Exploring a nanobody interface on a nucleotidyl transferase domain

The starting design is a nanobody that sits against several helices and a stretch of strand on its target, a polymerase nucleotidyl transferase domain-containing protein from the PVC group of bacteria. The structures and outcomes described here all come from computational predictions of the interface, not from measurements.

Target: MLENLPAPLLPHADALRQCLEAFDRVMPVQAVYLFGSYARGDARPDSDVDLCIVSEGAERQLEAAARLRHVMWDIWPRPSFTLVPIAPGRLAEKKSCGDHFFKTVLEEGIRLASKN

Starting nanobody: QVQLQESGGGLVQAGGSLRLSCTASGRTSGIIEMGWFRQAPGKEREFVATVDWSGGSTDYADSVKGRFTISRDNAKNTVYLQMNSLKPEDTAVYYCAALAFIRTGLGEEYDYWGQGTQVTVSS

Predicted structure:
Amino acid sequence: MLENLPAPLLPHADALRQCLEAFDRVMPVQAVYLFGSYARGDARPDSDVDLCIVSEGAERQLEAAARLRHVMWDIWPRPSFTLVPIAPGRLAEKKSCGDHFFKTVLEEGIRLASKN
Amino acid sequence: QVQLQESGGGLVQAGGSLRLSCTASGRTSGIIEMGWFRQAPGKEREFVATVDWSGGSTDYADSVKGRFTISRDNAKNTVYLQMNSLKPEDTAVYYCAALAFIRTGLGEEYDYWGQGTQVTVSS
């Protein structure tokens, strides 16, 4: 279920929901964080929607990114997405070792979805 | 963007060892994960090994566990694949791959691939 969607993305809410549902069918989606220009509020109309997809199925991040891109192939119209999948344990490790990118995602990102 | 250059491939007899290297250049500060894939003639490209760039956690395909070791040297932007106890079935073109996020104001998908290096294991 989508929450906290910034106003510029409201016209794309149905496409985002469809994509998140498709992602969840191929790997369990524990959380989704919006980061980048839409999260900062400085996006242009043609900016990518930057999504960090937290999933236990994303242990192999390169393969996970490819799988997620594949399942949303037929979902359009939609904005371009940048997908950064990561497993929950890997995300915790990144946080504990001070990874600058994932620290920024967690501190500045907007949580669009989560499972309890 | 990110450029990846592999080295270390070659011909080796079964039971032997090789070490592959892959050096990243360009906008390397955004690297999240690096790894190795391989493609044998007539087969689909398959996952071999990966290492988390900042945290160092690794993962391996079942077919190579115990024989291959991935490691990284962050200071040199280099990932290594030590391949031991090589089998003819390991014959393939080995590709280095990186997942990186590079901000350009417009964002884009960031899976980068090297040109590949041939590994041939003779029986």

Residues are numbered sequentially along each chain, with no antibody numbering scheme. The binder's CDR1 reaches the target's Q61, L62, F101 and F102, while CDR2 makes polar contacts with R60, R90, E93, K94 and D99. CDR3 covers a surface running from the target's L62 and R69 to F35 and T82, and the framework leans on R60 and L62. This design is the first running best, and each trial mutates the running best and is compared with it.

The first trial is E33->Y in CDR1. The glutamate rests against the target's Q61, hydrogen bonds to the backbone of Q61 and L62, and forms a salt bridge with R90. With this mutation, the binder is predicted to hold the target far less firmly. It has no reliable placement, perhaps because a bulky ring cannot stand in for a carboxylate so close to the target's backbone.

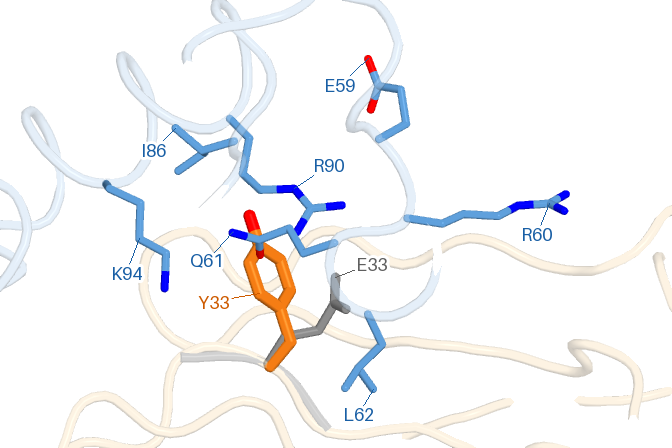
E33->Y near the target's Q61, L62 and R90, with the variant laid onto the earlier pose, the old side chain gray, the new one orange and target residues blue. In every panel, a dashed line is a polar contact in that particular model; the discussion ignores those that don't recur across predictions.

Trial 2 combines L99->I and D111->Y in CDR3. The leucine lies against the target's Q61 and L62, and the aspartate pairs with R69. As for this pair, the modelled binder ends up binding far worse. Its position becomes uncertain, leaving no contacts to show which mutation is responsible.

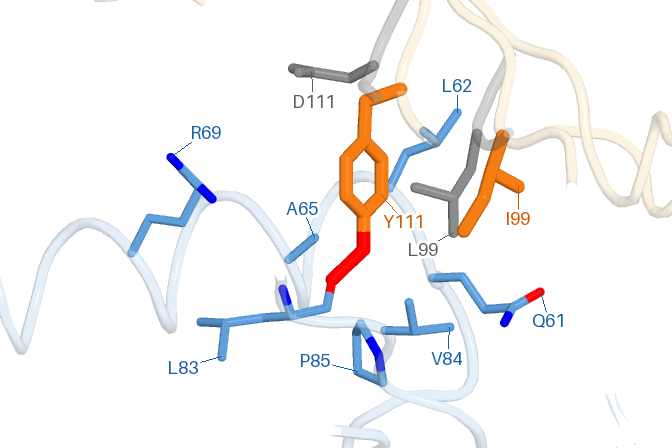
L99->I and D111->Y beside the target's Q61, L62 and R69.

Next come I32->P in CDR1 and E109->D in CDR3. I32 touches the target's F101 and F102 and makes a backbone hydrogen bond to K94, while E109 has no consistent contact. With these mutations, the predicted affinity falls sharply. No dependable pose emerges. Proline may distort CDR1, although its effect cannot be separated from the aspartate's.

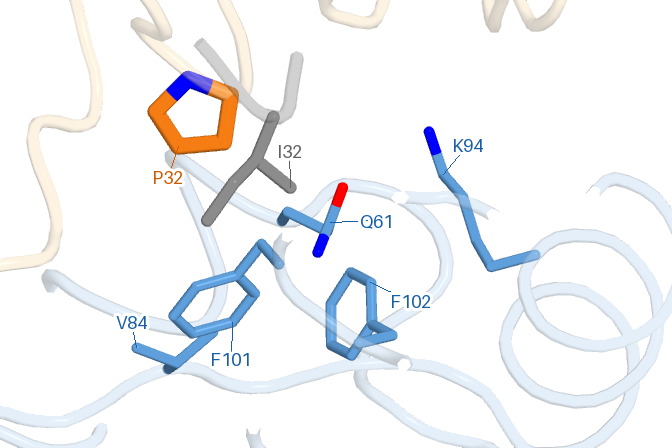
I32->P near the target's K94, F101 and F102.

Trial 4 makes L99->R and G105->N, both in CDR3, replacing the leucine beside the target's Q61 and L62 and a glycine with no lasting contact. The binder is expected to grip the target much less firmly, and it finds no clear pose. Burying a charge beside L62 could be costly, as could losing the glycine's flexibility.

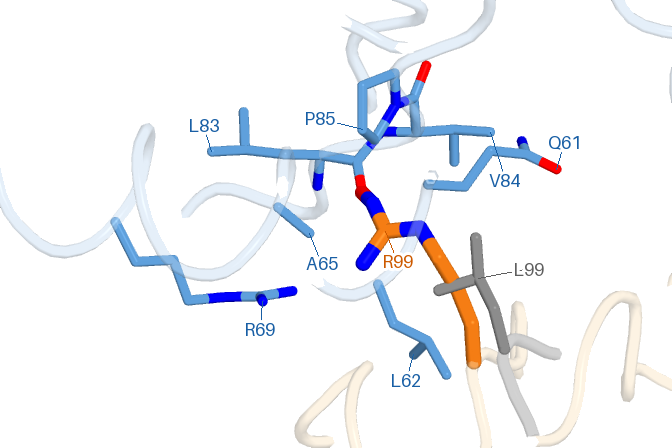
L99->R near the target's Q61, L62 and A65.

Trial 5 turns to CDR2 with S54->T and G55->A. The serine hydrogen bonds to the target's K94 and D99 and sits against D99, while the glycine just grazes C97. The binder ends up binding better in the prediction. T54 keeps the serine's contacts, and A55 brushes the target's E93, K94 and C97. The added methyl groups may fill a little space or steady the loop without sacrificing the hydroxyl. Both mutations enter the running best.

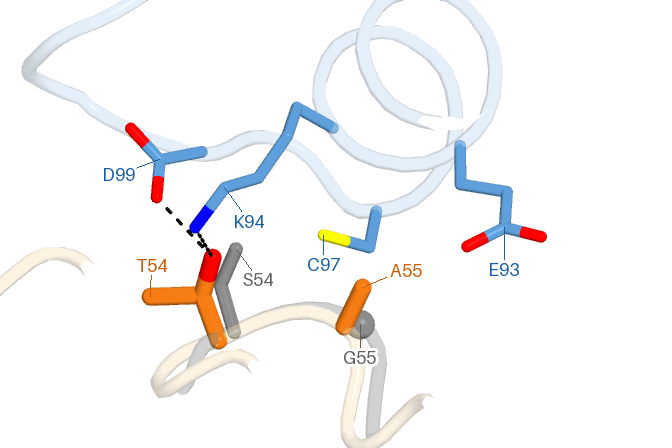
S54->T and G55->A beside the target's E93, K94, C97 and D99.

Trial 6 pairs E33->T with L99->I. Both original residues contact the target's Q61 and L62, and the glutamate also reaches R90. With this pair, the computed affinity drops steeply. I99 keeps the leucine's partners, but T33 offers only a hydrogen bond to Q61. Elsewhere, the binder's R103 loses a salt bridge to the target's D50, and its Y110 leaves T82. The missing glutamate is a plausible cause, though the isoleucine may contribute.

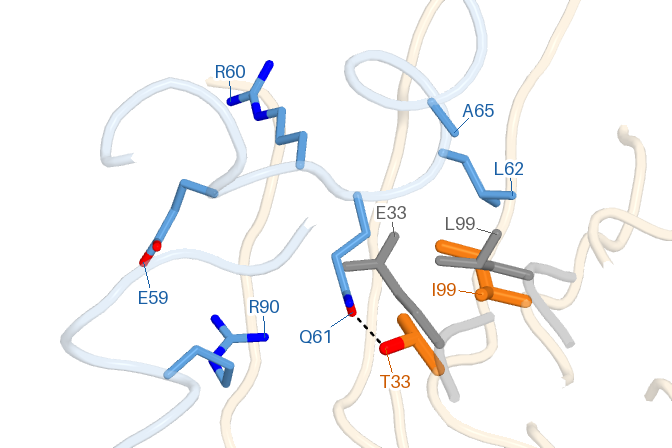
E33->T and L99->I near the target's Q61, L62 and R90.

Trial 7 makes E33->S alone, again replacing the side chain that bonds to the target's backbone at Q61 and L62 and pairs with R90. The modelled binder holds the target far less firmly. Serine manages a hydrogen bond to Q61, and the binder's Y60 loses its backbone hydrogen bond to the target's R60. Taken with tyrosine and threonine, this suggests that the site needs glutamate's reach and carboxylate, and that a hydroxyl is not enough.

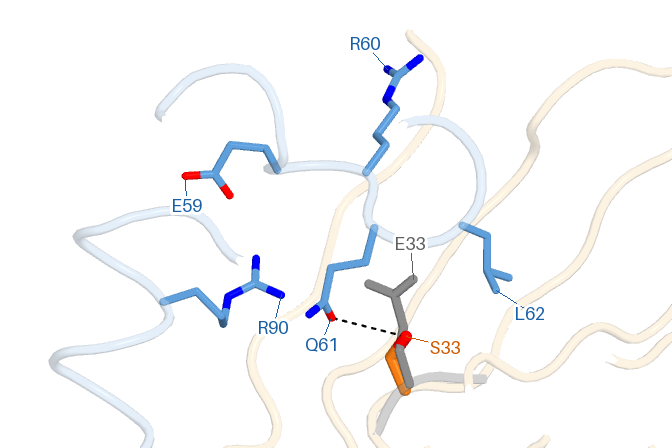
E33->S near the target's R60, Q61, L62 and R90.

Trial 8 tries L99->N with G105->N. The leucine still rests on the target's Q61 and L62, and the glycine now lightly touches D46. As for these asparagines, the binder is predicted to end up binding far worse. The complex has no trustworthy arrangement. A polar amide may be a poor neighbour for the target's L62, but the glycine mutation again clouds the explanation.

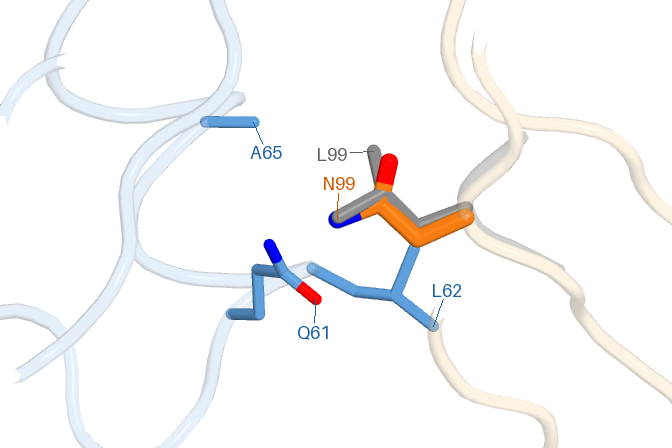
L99->N beside the target's Q61, L62 and A65.

Trial 9 is L99->D by itself, at that same contact with the target's Q61 and L62. The predicted affinity falls a long way, and the binder cannot be placed with confidence. This time position 99 alone is responsible. Aspartate probably pays heavily for shedding water against a surface that suits a hydrophobic side chain.

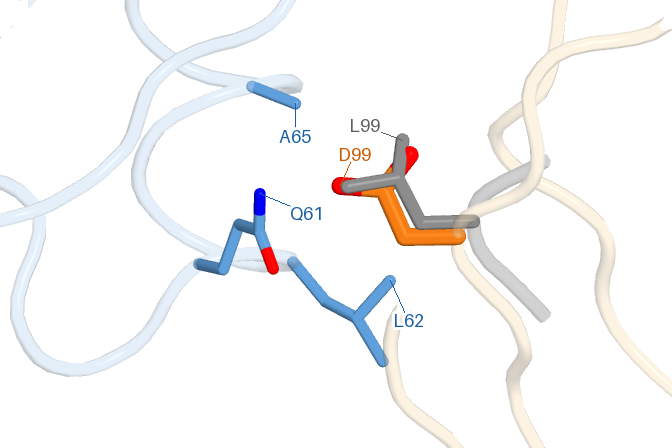
L99->D beside the target's Q61, L62 and A65.

Trial 10 makes I32->T, changing the residue that meets the target's F101 and F102 and bonds to K94 through its backbone. With threonine, the binder is expected to hold the target less firmly. T32 adds a hydrogen bond to K94 and keeps F102, but loses the target's F101. The binder's E33 also loses its bonds to the target's backbone, its own F101 leaves D50, and its D52 comes close to the like-charged E93. The extra hydrogen bond apparently cannot repay the lost hydrophobic contact and these shifts.

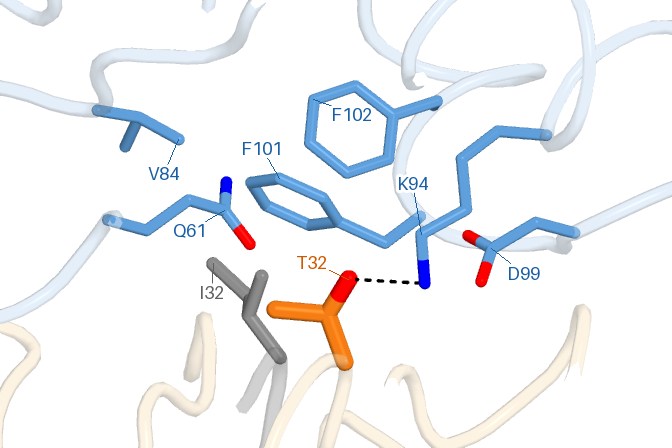
I32->T near the target's K94, F101 and F102.

Trial 11 combines I32->F with E108->F in CDR3. I32 lies against the target's F101 and F102, while E108 touches and hydrogen bonds to T82 and sits near the like-charged D48. The modelled binder ends up binding much worse, with no settled pose. A ring could crowd position 32, or E108's hydrogen bond could be missed.

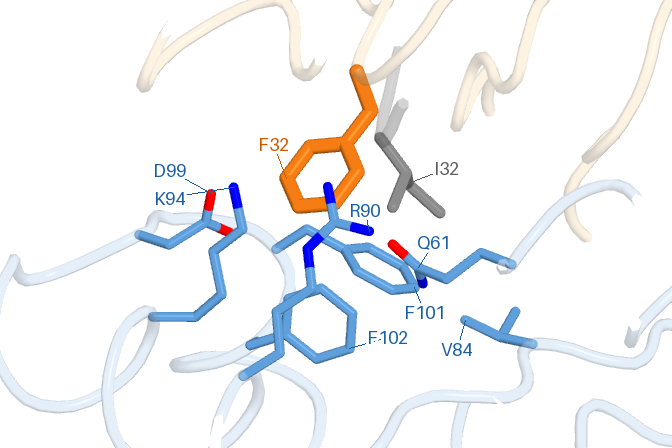
I32->F near the target's K94, F101 and F102.

Trial 12 is L99->F, another replacement for the leucine against the target's Q61 and L62. With this mutation, the computed affinity rises. The ring keeps both partners and extends to the target's A65, V84 and P85, while the binder's D111 gains contact with L62. Phenylalanine seems to fill a largely hydrophobic pocket that leucine only partly occupies, and it joins the running best.

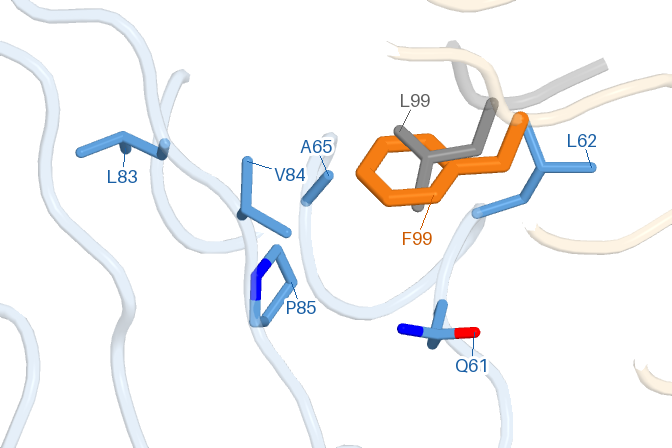
L99->F among the target's Q61, L62, A65, V84 and P85.

Trial 13 restores two starting residues with T54->S and F99->L. The threonine bonds to the target's K94 and D99, and the phenylalanine spans Q61, L62, A65, V84 and P85. The binder's predicted hold on the target is far weaker. S54 keeps the threonine's contacts, but L99 loses A65, V84 and P85, and the binder's D111 leaves L62. Its F47 and D59 gain contact with the target's E63 and R60, respectively, but the emptier pocket probably outweighs that.

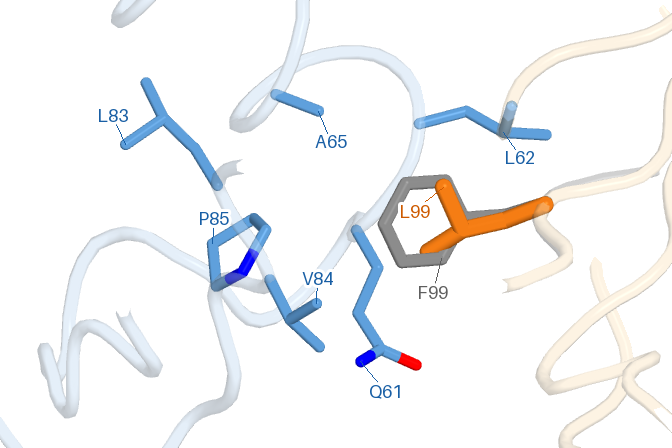
F99->L among the target's Q61, L62, A65, V84 and P85.

Trial 14 makes S57->Y and D59->N in CDR2. The serine hydrogen bonds to the target's E93, and the aspartate forms a salt bridge with R60. As for this pair, the binder is expected to end up binding worse. Y57 leans on the target's R90 instead, while N59 touches R60 and bonds to the backbone of E59. The binder's E33 loses its salt bridge to R90, and its I32 loses the backbone bond to K94. The new contacts appear to be a poor trade for the original polar network.

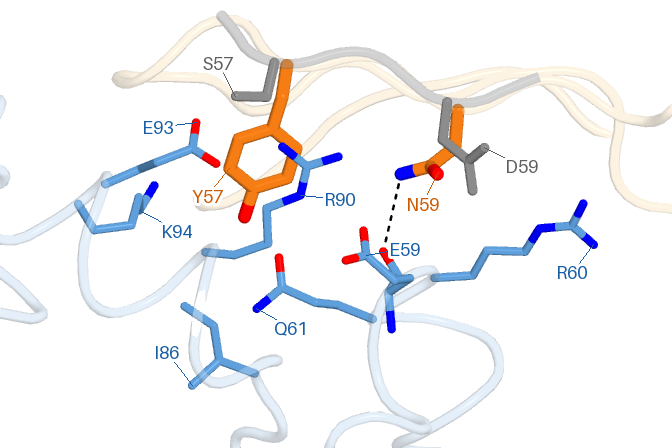
S57->Y and D59->N near the target's E59, R60, R90 and E93.

Trial 15 brings G35->T in CDR1 and D111->A in CDR3. The glycine has no regular contact with the target, while the aspartate touches L62 and forms a salt bridge with R69. With these mutations, the predicted affinity goes up. A111 keeps L62, T35 still has no regular contact, and the binder's F47 gains the target's E63. The R69 salt bridge is gone, as is the one from the binder's E33 to R90, so neither seems essential. Alanine may suit L62 better, or threonine may support the binder from within, but the contacts do not settle it. Both mutations are carried forward.

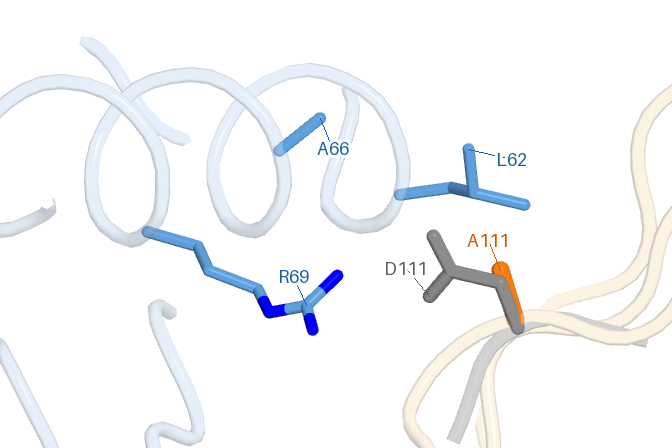
D111->A near the target's L62, A66 and R69.

Trial 16 pairs D52->W in CDR2 with Y110->V in CDR3. The aspartate nestles against the target's R90 and K94 and forms salt bridges with them, while the tyrosine now lies on A65 and R69. The modelled binder holds the target far less firmly. It adopts a different pose, with W52 against the target's A66 and H70 and V110 against T82. Losing the acid between those basic residues may unseat it, though the smaller side chain at 110 could also matter.

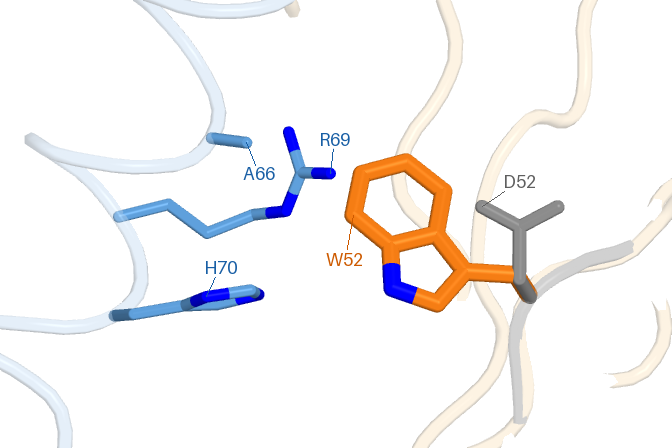
D52->W near the target's A66, R69 and H70, with the old binder laid onto the new pose.

Trial 17 makes T35->G and F99->L. The threonine has no steady partner on the target, while the ring reaches Q61, L62, A65, V84 and P85. The binder ends up binding far worse in the prediction. G35 makes no steady contact either, L99 retains only Q61 and L62, and the binder's A111 loses L62. The pocket looks underfilled again, although the glycine may share the blame.

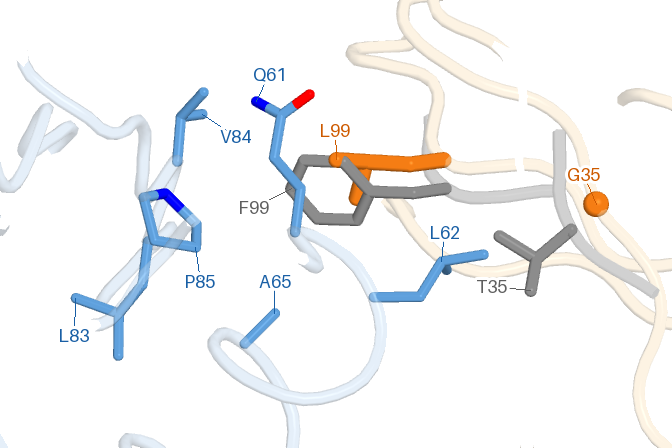
T35->G and F99->L, with the target's Q61, L62, A65, V84 and P85.

Trial 18 combines I32->L with F99->S. The isoleucine touches the target's F101 and F102, and the phenylalanine occupies the pocket between L62 and V84. With this pair, the expected affinity falls sharply. L32 makes a backbone bond to K94 but loses F102, and S99 only bonds to Q61 and touches L62. The binder's E33 regains R90 but loses its bond to L62's backbone, while its R103 parts from D50 and its A111 from L62. Reduced hydrophobic contact at both sites is the likely problem.

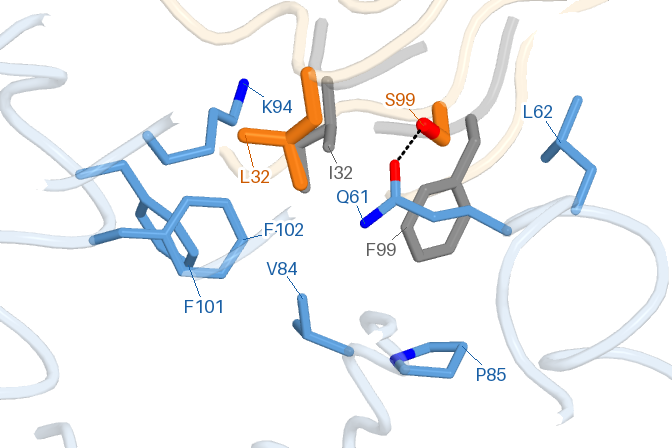
I32->L and F99->S near the target's Q61, L62, V84, P85, F101 and F102.

Trial 19 is F101->R in the binder's CDR3, where the ring sits against the target's F35, D50, T82 and F101. With arginine, the binder is predicted to hold the target far less firmly, and no reliable pose is found. Although the target's D50 offers an opposite charge, its aromatic residues probably favor a ring over a flexible, charged chain.

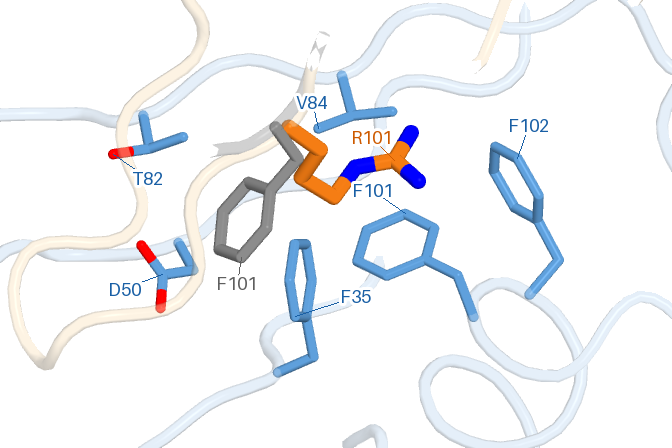
The binder's F101->R near the target's F35, D50, T82 and F101, with the variant laid onto the earlier pose.

The best design overall comes from trial 15 and carries G35->T, S54->T, G55->A, L99->F and D111->A. It is predicted to bind far better than the starting design, with a confidently modelled interface.

Final nanobody: QVQLQESGGGLVQAGGSLRLSCTASGRTSGIIEMTWFRQAPGKEREFVATVDWTAGSTDYADSVKGRFTISRDNAKNTVYLQMNSLKPEDTAVYYCAAFAFIRTGLGEEYAYWGQGTQVTVSS

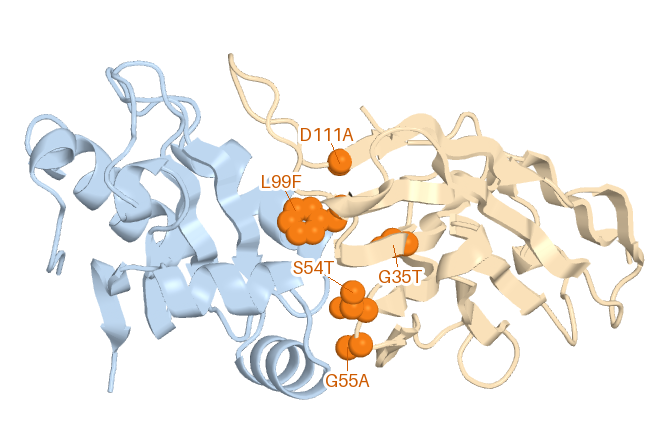
The whole final complex, with the target pale blue, the binder pale orange and side chains that differ from the start shown as orange spheres.

The predictions favor a binder that covers this target's hydrophobic patches closely. That means phenylalanine at binder position 99, filling the pocket of Q61, L62, A65, V84 and P85, and another at 101, against the target's F35 and F101. At 32 they favor isoleucine, which meets both the target's F101 and F102.

Among polar contacts, the clearest preference is for glutamate at binder position 33, bonding to the backbone of the target's Q61 and L62. Evidence from paired mutations also favors keeping acids at 52 and 59, facing the target's R90, K94 and R60, and small hydroxyl side chains at 54 and 57, facing K94, D99 and E93. Alanine at 55, threonine at 35 and alanine at 111 belong to the favored design, though none was tested alone. The predictions argue against shrinking or charging position 99, putting arginine at 101, replacing the glutamate at 33, or giving up hydrophobic contact at 32 for an extra hydrogen bond.